A binder to this site on a Stappia response regulator has a mixed surface to deal with. Leucine, phenylalanine and proline side chains form a hydrophobic patch across helices and a loop, while threonines, aspartates and backbone groups beside it need either water or a polar partner.

Target sequence: MTARVLIVDDAITLTGFLKDLIEQDGYLVDTADTAGTARAALSAHPPDIVLLDAELPDGTGYALCQSMRGDPLSREIPVVMMSACSRAVDIEKGQALGADAHLAKPFTASELMSVVARLLTETPGLAGRANA

Starting design, a helical minibinder of 81 residues: MDPRVRRFREYLSRDFATEIELAVSAVLRRGEDDPIYDRWYRRIVERVAEELGLDEEERREVAAVFVELVRERLRELRRAR

Predicted structure:
Amino acid sequence: MTARVLIVDDAITLTGFLKDLIEQDGYLVDTADTAGTARAALSAHPPDIVLLDAELPDGTGYALCQSMRGDPLSREIPVVMMSACSRAVDIEKGQALGADAHLAKPFTASELMSVVARLLTETPGLAGRANA
Amino acid sequence: MDPRVRRFREYLSRDFATEIELAVSAVLRRGEDDPIYDRWYRRIVERVAEELGLDEEERREVAAVFVELVRERLRELRRAR
């Protein structure tokens, strides 16, 4: 069973680059450009991991992460926050709201894929889904 | 440096920094003639041209600036090794 990645970011060029990279490594990728479309995607095609921009047009990624943790459908899905500001305070905020990792923009493909692979391996029930 | 080239460099470096890093990764893995890199480079040019209202000459110029930014970043990474 191939792992599914949901990218939540309104930066269309960046999500296109990320989608191409992640699909090249054998994952399935869905994208959402708002918190609202992300919530719809979580219901329609539950992902195995979410890459989540901290700033969205209709709210914050932190708010979406927090709501995921309150919903049984999504509370165990690993969340990687993507933000331009990754000071300790920002990382602590994400952790307090349930994020599993942070990527500081700009990040490399190596940093991205390492985090994705690690979280998919460390999450119970998902270890066999990591792409070879 | 031409003031327009300087402006394109600043704009790309500010607003597309992650895309440049990902493009560098693609070039390191598969080279500059990789179809994925060609597609990304075209997407960046189209996006910038739309946002700034660029003519054909300016589109070619911003494309050249993007490629040079990627090459500069590659040179930096190779020196840091």

All structures and changes in binding described here are computed predictions, with nothing measured at the bench. At the start, binder helix 1 runs along target Thr13, Leu14, Phe17 and the loop around Pro106, while helix 2 meets target Phe17, Asp20 and their neighbours. Every change is in the binder, and each design is built on and compared with the baseline, the best design so far.

## Design 1: Glu19Asn, Arg29Phe, Trp40Ile

Binder Glu19 hydrogen-bonds to target Thr13 and the Leu14 backbone, and binder Arg29 pairs with target Asp25. Binder Trp40 covers target Phe17 and Leu21 and hydrogen-bonds to Asp20. With all three replaced, the design ranks far lower and has no reliable pose. Lost polar bonds and lost ring surface could both contribute.

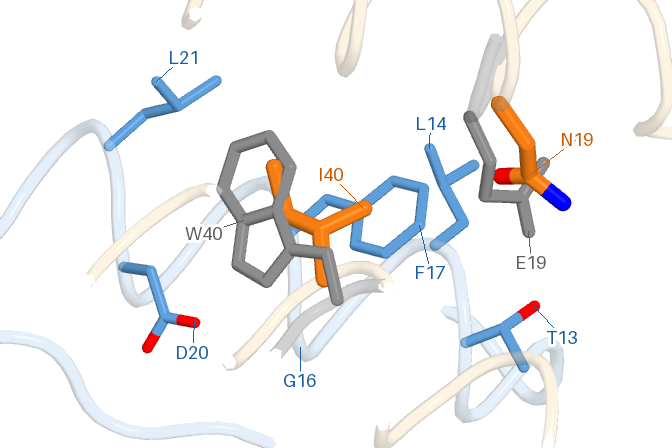
Glu19Asn and Trp40Ile, with old side chains in gray, new ones in orange, and target residues including Thr13, Phe17 and Asp20 in blue. These views use one predicted model apiece and draw its polar contacts as dashes; a bond that most other predictions lack is treated as absent in the text.

## Design 2: Thr18Trp

Thr18, on binder helix 1, sits against target Leu14, Pro106 and Phe107. The tryptophan version is predicted to bind worse. It keeps those neighbours, reaches target Lys105 and hydrogen-bonds to the Phe107 backbone, and some contacts form elsewhere. However, binder Glu19 loses its hydrogen bonds and binder Ala17 leaves target Pro106, suggesting that the bulky ring shifts the helix.

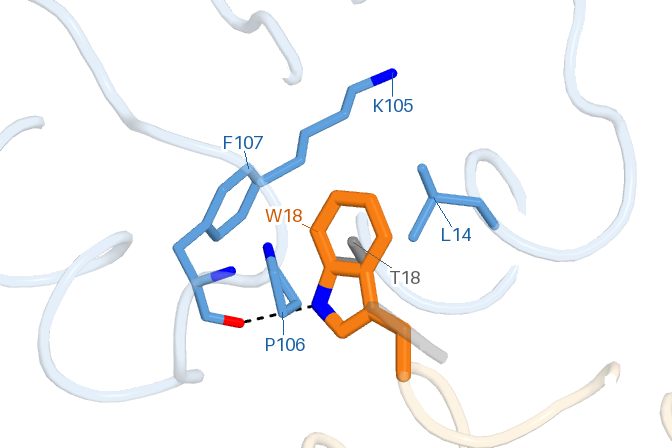
Thr18Trp beside target Leu14, Lys105, Pro106 and Phe107.

## Design 3: Ala17Ile, Thr18Val, Trp40Met

Binder Ala17 and Thr18 both touch target Pro106, while binder Trp40 lies over target Phe17, Asp20 and Leu21. Predicted binding is much worse, and the binder's placement becomes uncertain. Methionine cannot donate the indole's hydrogen bond, though crowding of the target loop by isoleucine is also plausible.

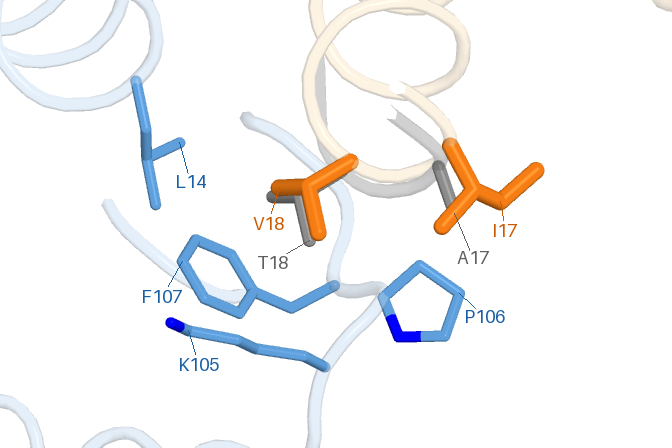
Thr18Val and Ala17Ile with target Leu14, Lys105, Pro106 and Phe107.

## Design 4: Glu19Trp

Besides hydrogen-bonding to target Thr13 and the Leu14 backbone, binder Glu19 rests against target Phe17. This single change ranks far lower, leaving no dependable binding mode. A carboxylate can accept hydrogen bonds from a hydroxyl and a backbone amide, whereas an indole offers no such acceptor and probably needs too much room.

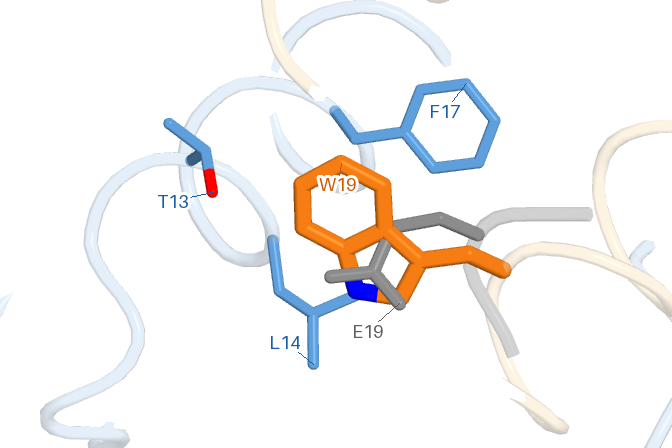
Glu19Trp next to target Thr13, Leu14 and Phe17.

## Design 5: Val5Ala, Arg43Trp

Val5, on binder helix 1, has no lasting target contact, and Arg43, on helix 2, forms a salt bridge with target Asp20. The design is predicted to bind far better and becomes the baseline. The new Trp43 lies on target Gly16, Phe17 and Asp20, and binder Arg30 gains a hydrogen bond to target Gln24. Glycine leaves an open spot on a helix that a flat ring can cover. Since binder Ala5 stays off the target, the tryptophan is the likelier cause, but neither change is tested alone.

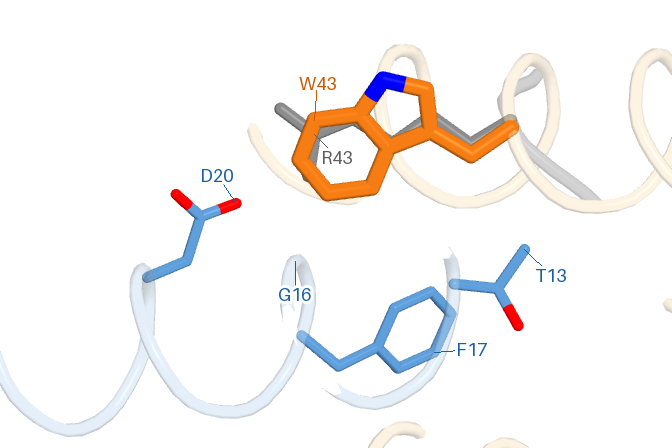
Arg43Trp with target Thr13, Gly16, Phe17 and Asp20.

## Design 6: Glu19Arg, Leu22Phe, Ile44Arg

Binder Glu19 and Ile44 both meet target Thr13 and Phe17, and binder Leu22 nestles among target Phe17, Leu18, Leu21 and Phe107. The result ranks far below the baseline, without a trustworthy pose. Placing positive charges by the hydrophobic patch, removing the glutamate's bonds and enlarging the leucine could each be costly.

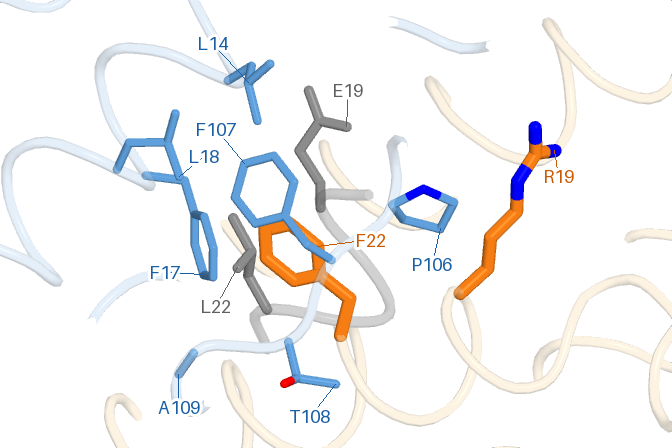
Leu22Phe and Glu19Arg among target residues including Leu14, Phe17, Leu18 and Phe107.

## Design 7: Ser25Arg, Ile44Thr

Binder Ser25 hydrogen-bonds to the backbone of target Ala109, and binder Ile44 leans on target Thr13 and Phe17. Replacing both makes predicted binding much worse, and no clear pose emerges. Arginine may not fit so close to the backbone, and threonine offers the target's phenyl ring less hydrophobic surface.

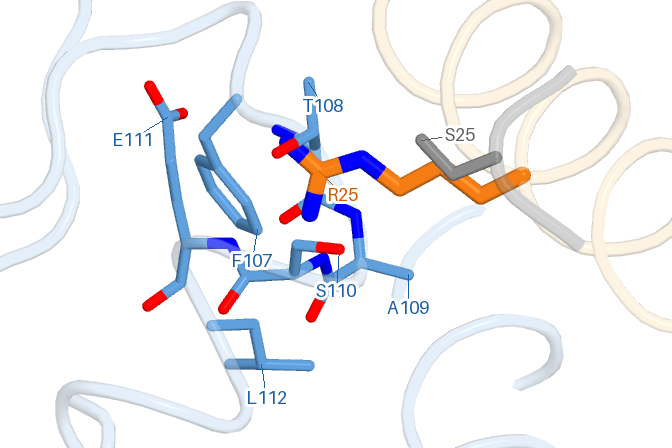
Ser25Arg, overlaid on the earlier pose, beside the target stretch from Phe107 to Leu112.

## Design 8: Glu19Leu, Arg39Val

Binder Glu19 bonds to target Thr13 and Leu14, while binder Arg39 makes a salt bridge with target Asp20. This design ranks far lower and cannot be placed reliably. Neither replacement can form a side-chain hydrogen bond, so polar target groups are probably left without partners.

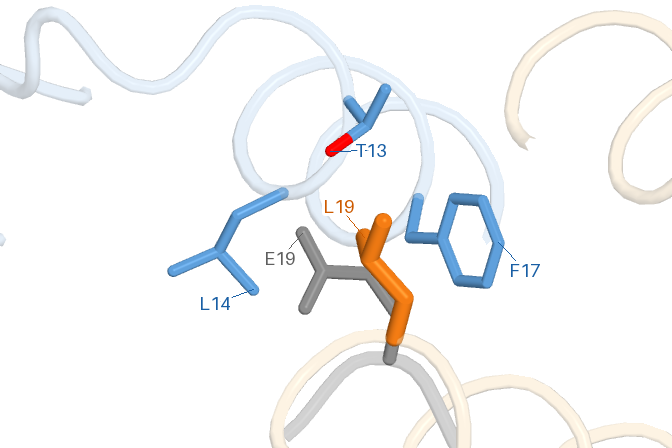
Glu19Leu, superimposed on the earlier pose, with target Thr13, Leu14 and Phe17.

## Design 9: Phe16Gly, Arg29Leu, Trp40Val

Binder Phe16 touches target Thr13, binder Arg29 pairs with target Asp25, and binder Trp40 spans target Phe17, Asp20 and Leu21. The combination is predicted to bind far worse, with an unresolved pose. Losing aromatic surface and a salt bridge may explain this, and glycine could also loosen helix 1.

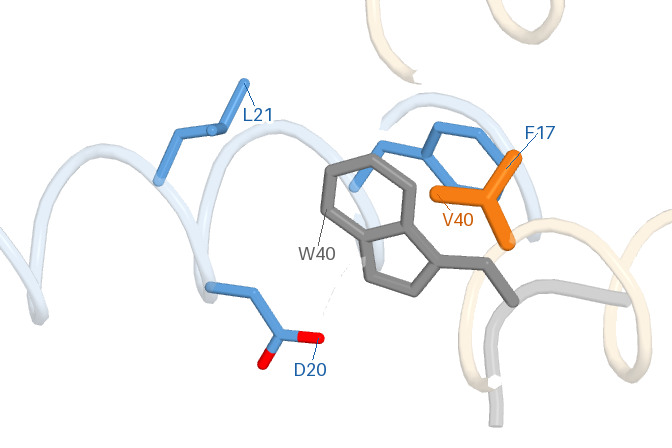
Trp40Val, laid over the earlier pose, facing target Phe17, Asp20 and Leu21.

## Design 10: Thr18Ser, Glu19Arg

These neighbours on binder helix 1 share target Leu14, with the threonine also touching target Pro106 and Phe107 and the glutamate bonding to target Thr13. The ranking falls sharply, and the docking is uncertain. Swapping an acceptor for a cationic donor is a likely reason, consistent with the other Glu19 replacements, although serine also gives up a methyl group.

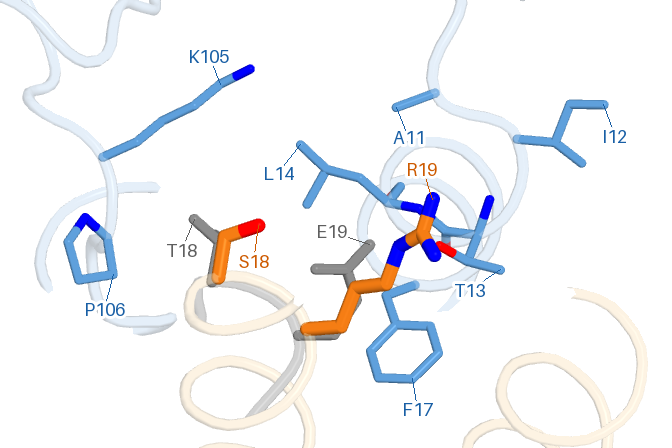
Glu19Arg and Thr18Ser, overlaid on the earlier pose, near target Thr13, Leu14, Phe17, Lys105 and Pro106.

## Design 11: Ser13Glu, Ile20Val, Arg79Ala

Binder Ser13 and Ile20, on helix 1, and Arg79, on helix 3, make no persistent contact with the target. The design ranks higher, and all three changes are carried forward. The new residues also stay off the target, but binder Ser25 now touches target Thr108, binder Arg29 reaches target Met113, and binder Asp34 hydrogen-bonds to target Gln24. Binder Leu22 and Ile44 lose target Leu18 and Thr13, respectively. The effect appears indirect, and the contacts do not show which change matters.

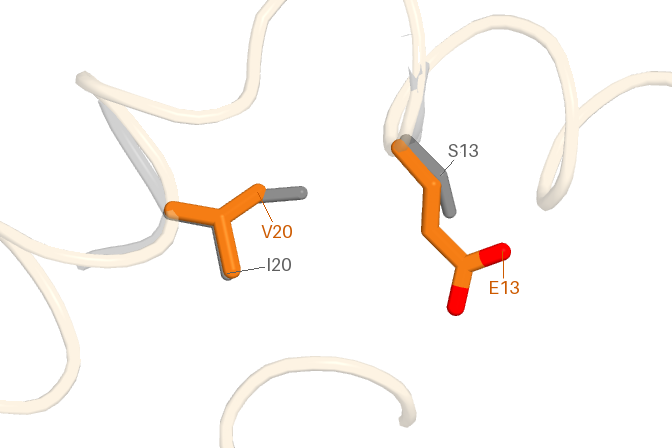
Ser13Glu and Ile20Val, with no target residue near enough to draw.

## Design 12: Ile36Tyr, Arg39Asn, Trp40Val

Ile36, Arg39 and Trp40, on binder helix 2, engage target Asp20 through packing, a salt bridge and a hydrogen bond, respectively. Predicted binding is far worse after these changes, and no pose is convincing. The aspartate probably loses its polar partners, and valine would cover little of target Phe17 and Leu21.

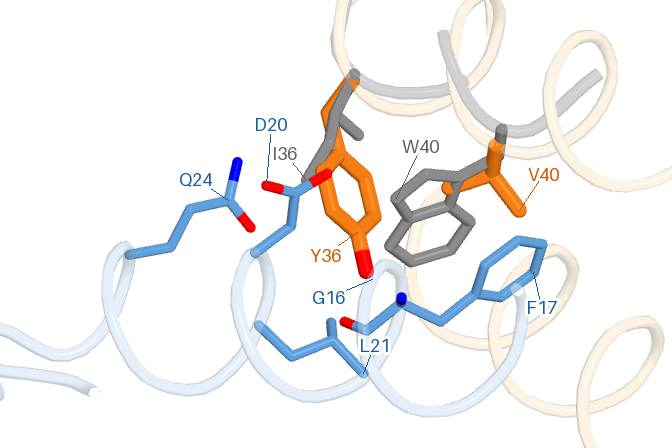
Ile36Tyr and Trp40Val, placed on the earlier pose, with target Gly16, Phe17, Asp20, Leu21 and Gln24.

## Design 13: Ala17Gly, Arg30Phe, Arg47Phe

Binder Arg30 hydrogen-bonds to target Gln24 and pairs with Asp25, while binder Ala17 and Arg47 touch target Pro106 and Thr13, respectively. The design ranks much lower, with its position on the target in doubt. Phenyl rings seem poorly matched to these polar edges, and glycine may weaken the helix, but the effects cannot be separated.

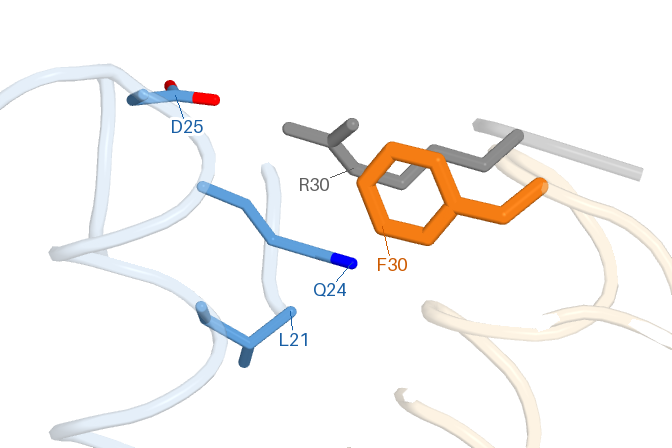
Arg30Phe, overlaid on the earlier pose, beside target Leu21, Gln24 and Asp25.

## Design 14: Val24Ala

Val24, on binder helix 1, does not consistently touch the target. With alanine there, the design is predicted to bind better and becomes the baseline. The alanine makes no stable target contact either. Binder Ile44 regains target Thr13, while binder Ile36 and Trp43 slip off target Asp20. These shifts do not clearly explain the gain, though alanine's stronger preference for helices may help.

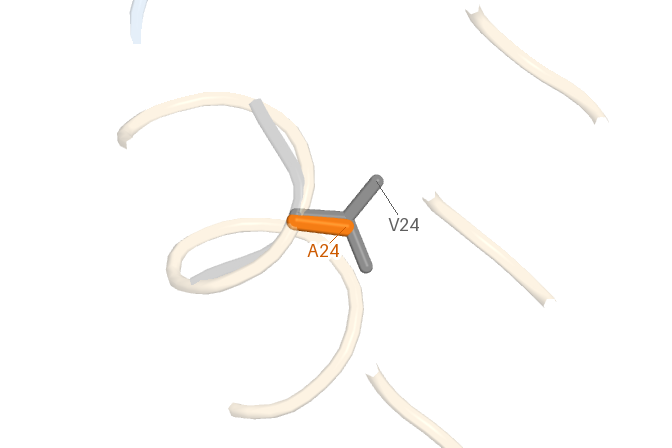
Val24Ala, with no target residue within drawing distance.

## Design 15: Ala17Trp, Arg39Asn, Trp40Glu

Binder Ala17 touches target Pro106, and binder Arg39 and Trp40 bond to target Asp20, with the indole also covering target Phe17 and Leu21. This set ranks far lower. The new Trp17 still meets target Pro106, but binder Asn39 and Glu40 have no steady hold on the target, and binder Thr18 and Glu21 lose target Phe107. Removing the ring and putting a carboxylate near the aspartate plausibly weakens the grip of helix 2.

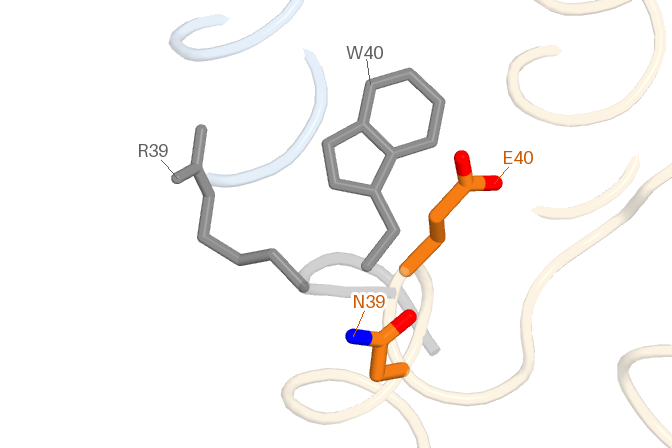
Trp40Glu and Arg39Asn, with the old binder laid onto the new pose and no target residue close enough to draw.

## Design 16: Leu22His

In the baseline, binder Leu22 fits against target Phe17, Leu21, Phe107 and Thr108. Histidine alone makes predicted binding far worse, and the pose is no longer well defined. Burying a rigid, polar ring among mostly hydrophobic side chains probably costs hydration with little in return.

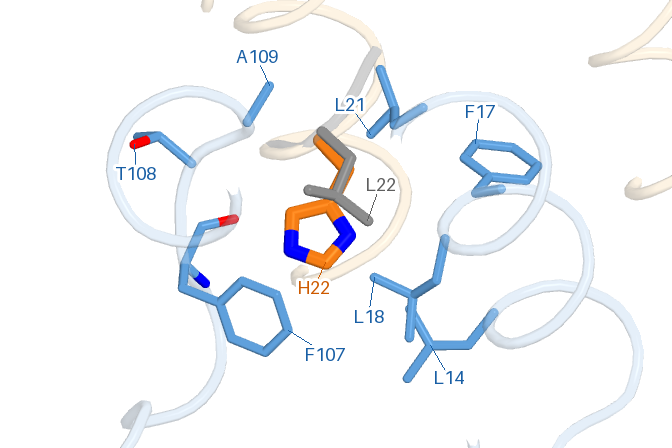
Leu22His, superimposed on the earlier pose, among target residues including Phe17, Leu21 and Phe107.

## Design 17: Glu21Val, Arg39Asp

Binder Glu21 lies along target Pro106, Phe107 and Thr108, and binder Arg39 pairs with target Asp20. The design ranks lower than the baseline. The valine keeps target Pro106 and Thr108 but misses Phe107, and the aspartate makes no lasting target contact, although binder Leu22 regains target Leu18. The lost salt bridge, charge repulsion and reduced loop coverage may each play a part.

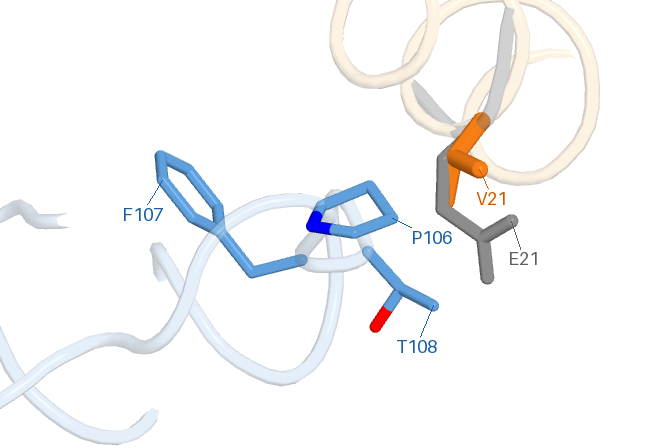
Glu21Val against target Pro106, Phe107 and Thr108.

## What the predictions favor

Design 14 is the best overall and is predicted to bind far better than the start. It carries Val5Ala, Ser13Glu, Ile20Val, Val24Ala, Arg43Trp and Arg79Ala.

Final sequence: MDPRARRFREYLERDFATEVELAASAVLRRGEDDPIYDRWYRWIVERVAEELGLDEEERREVAAVFVELVRERLRELRAAR

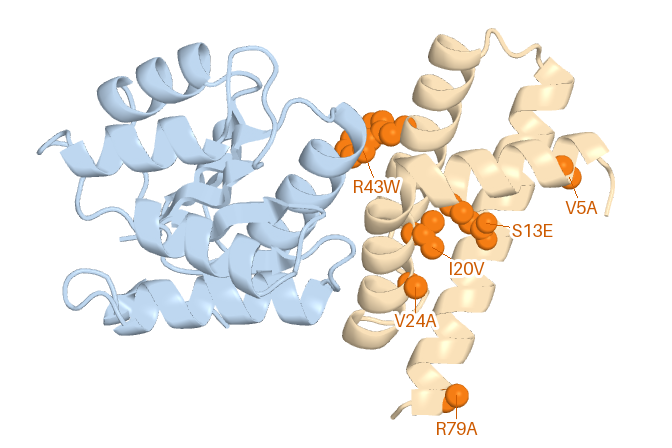
The whole final complex, with the target in pale blue, the binder in pale orange and side chains that differ from the start as orange spheres.

On binder helix 1, the predictions favor a compact residue such as Thr18 against the target loop, a hydrogen-bond acceptor such as Glu19 for target Thr13 and the Leu14 backbone, and an aliphatic Leu22 in the hydrophobic patch. Each is supported by a single change that ranks lower. Small, polar Ser25 appears to suit the backbone of target Ala109.

On helix 2, they favor broad aromatic cover: binder Trp40 over target Phe17 and Leu21, bonding to Asp20, and binder Trp43 over target Gly16, with a hydrophobic binder Ile44 alongside. At the rim, binder Arg29 and Arg30 complement target Asp25, and binder Arg39 complements target Asp20. These preferences, like that for Ser25, rest on combined changes and are less certain.

The predictions disfavor bulky rings at binder positions 18 and 19, a polar ring at 22, and combinations that shrink Trp40 or remove those rim arginines. Modest changes away from the contact surface, such as Val24Ala, can also improve predicted binding.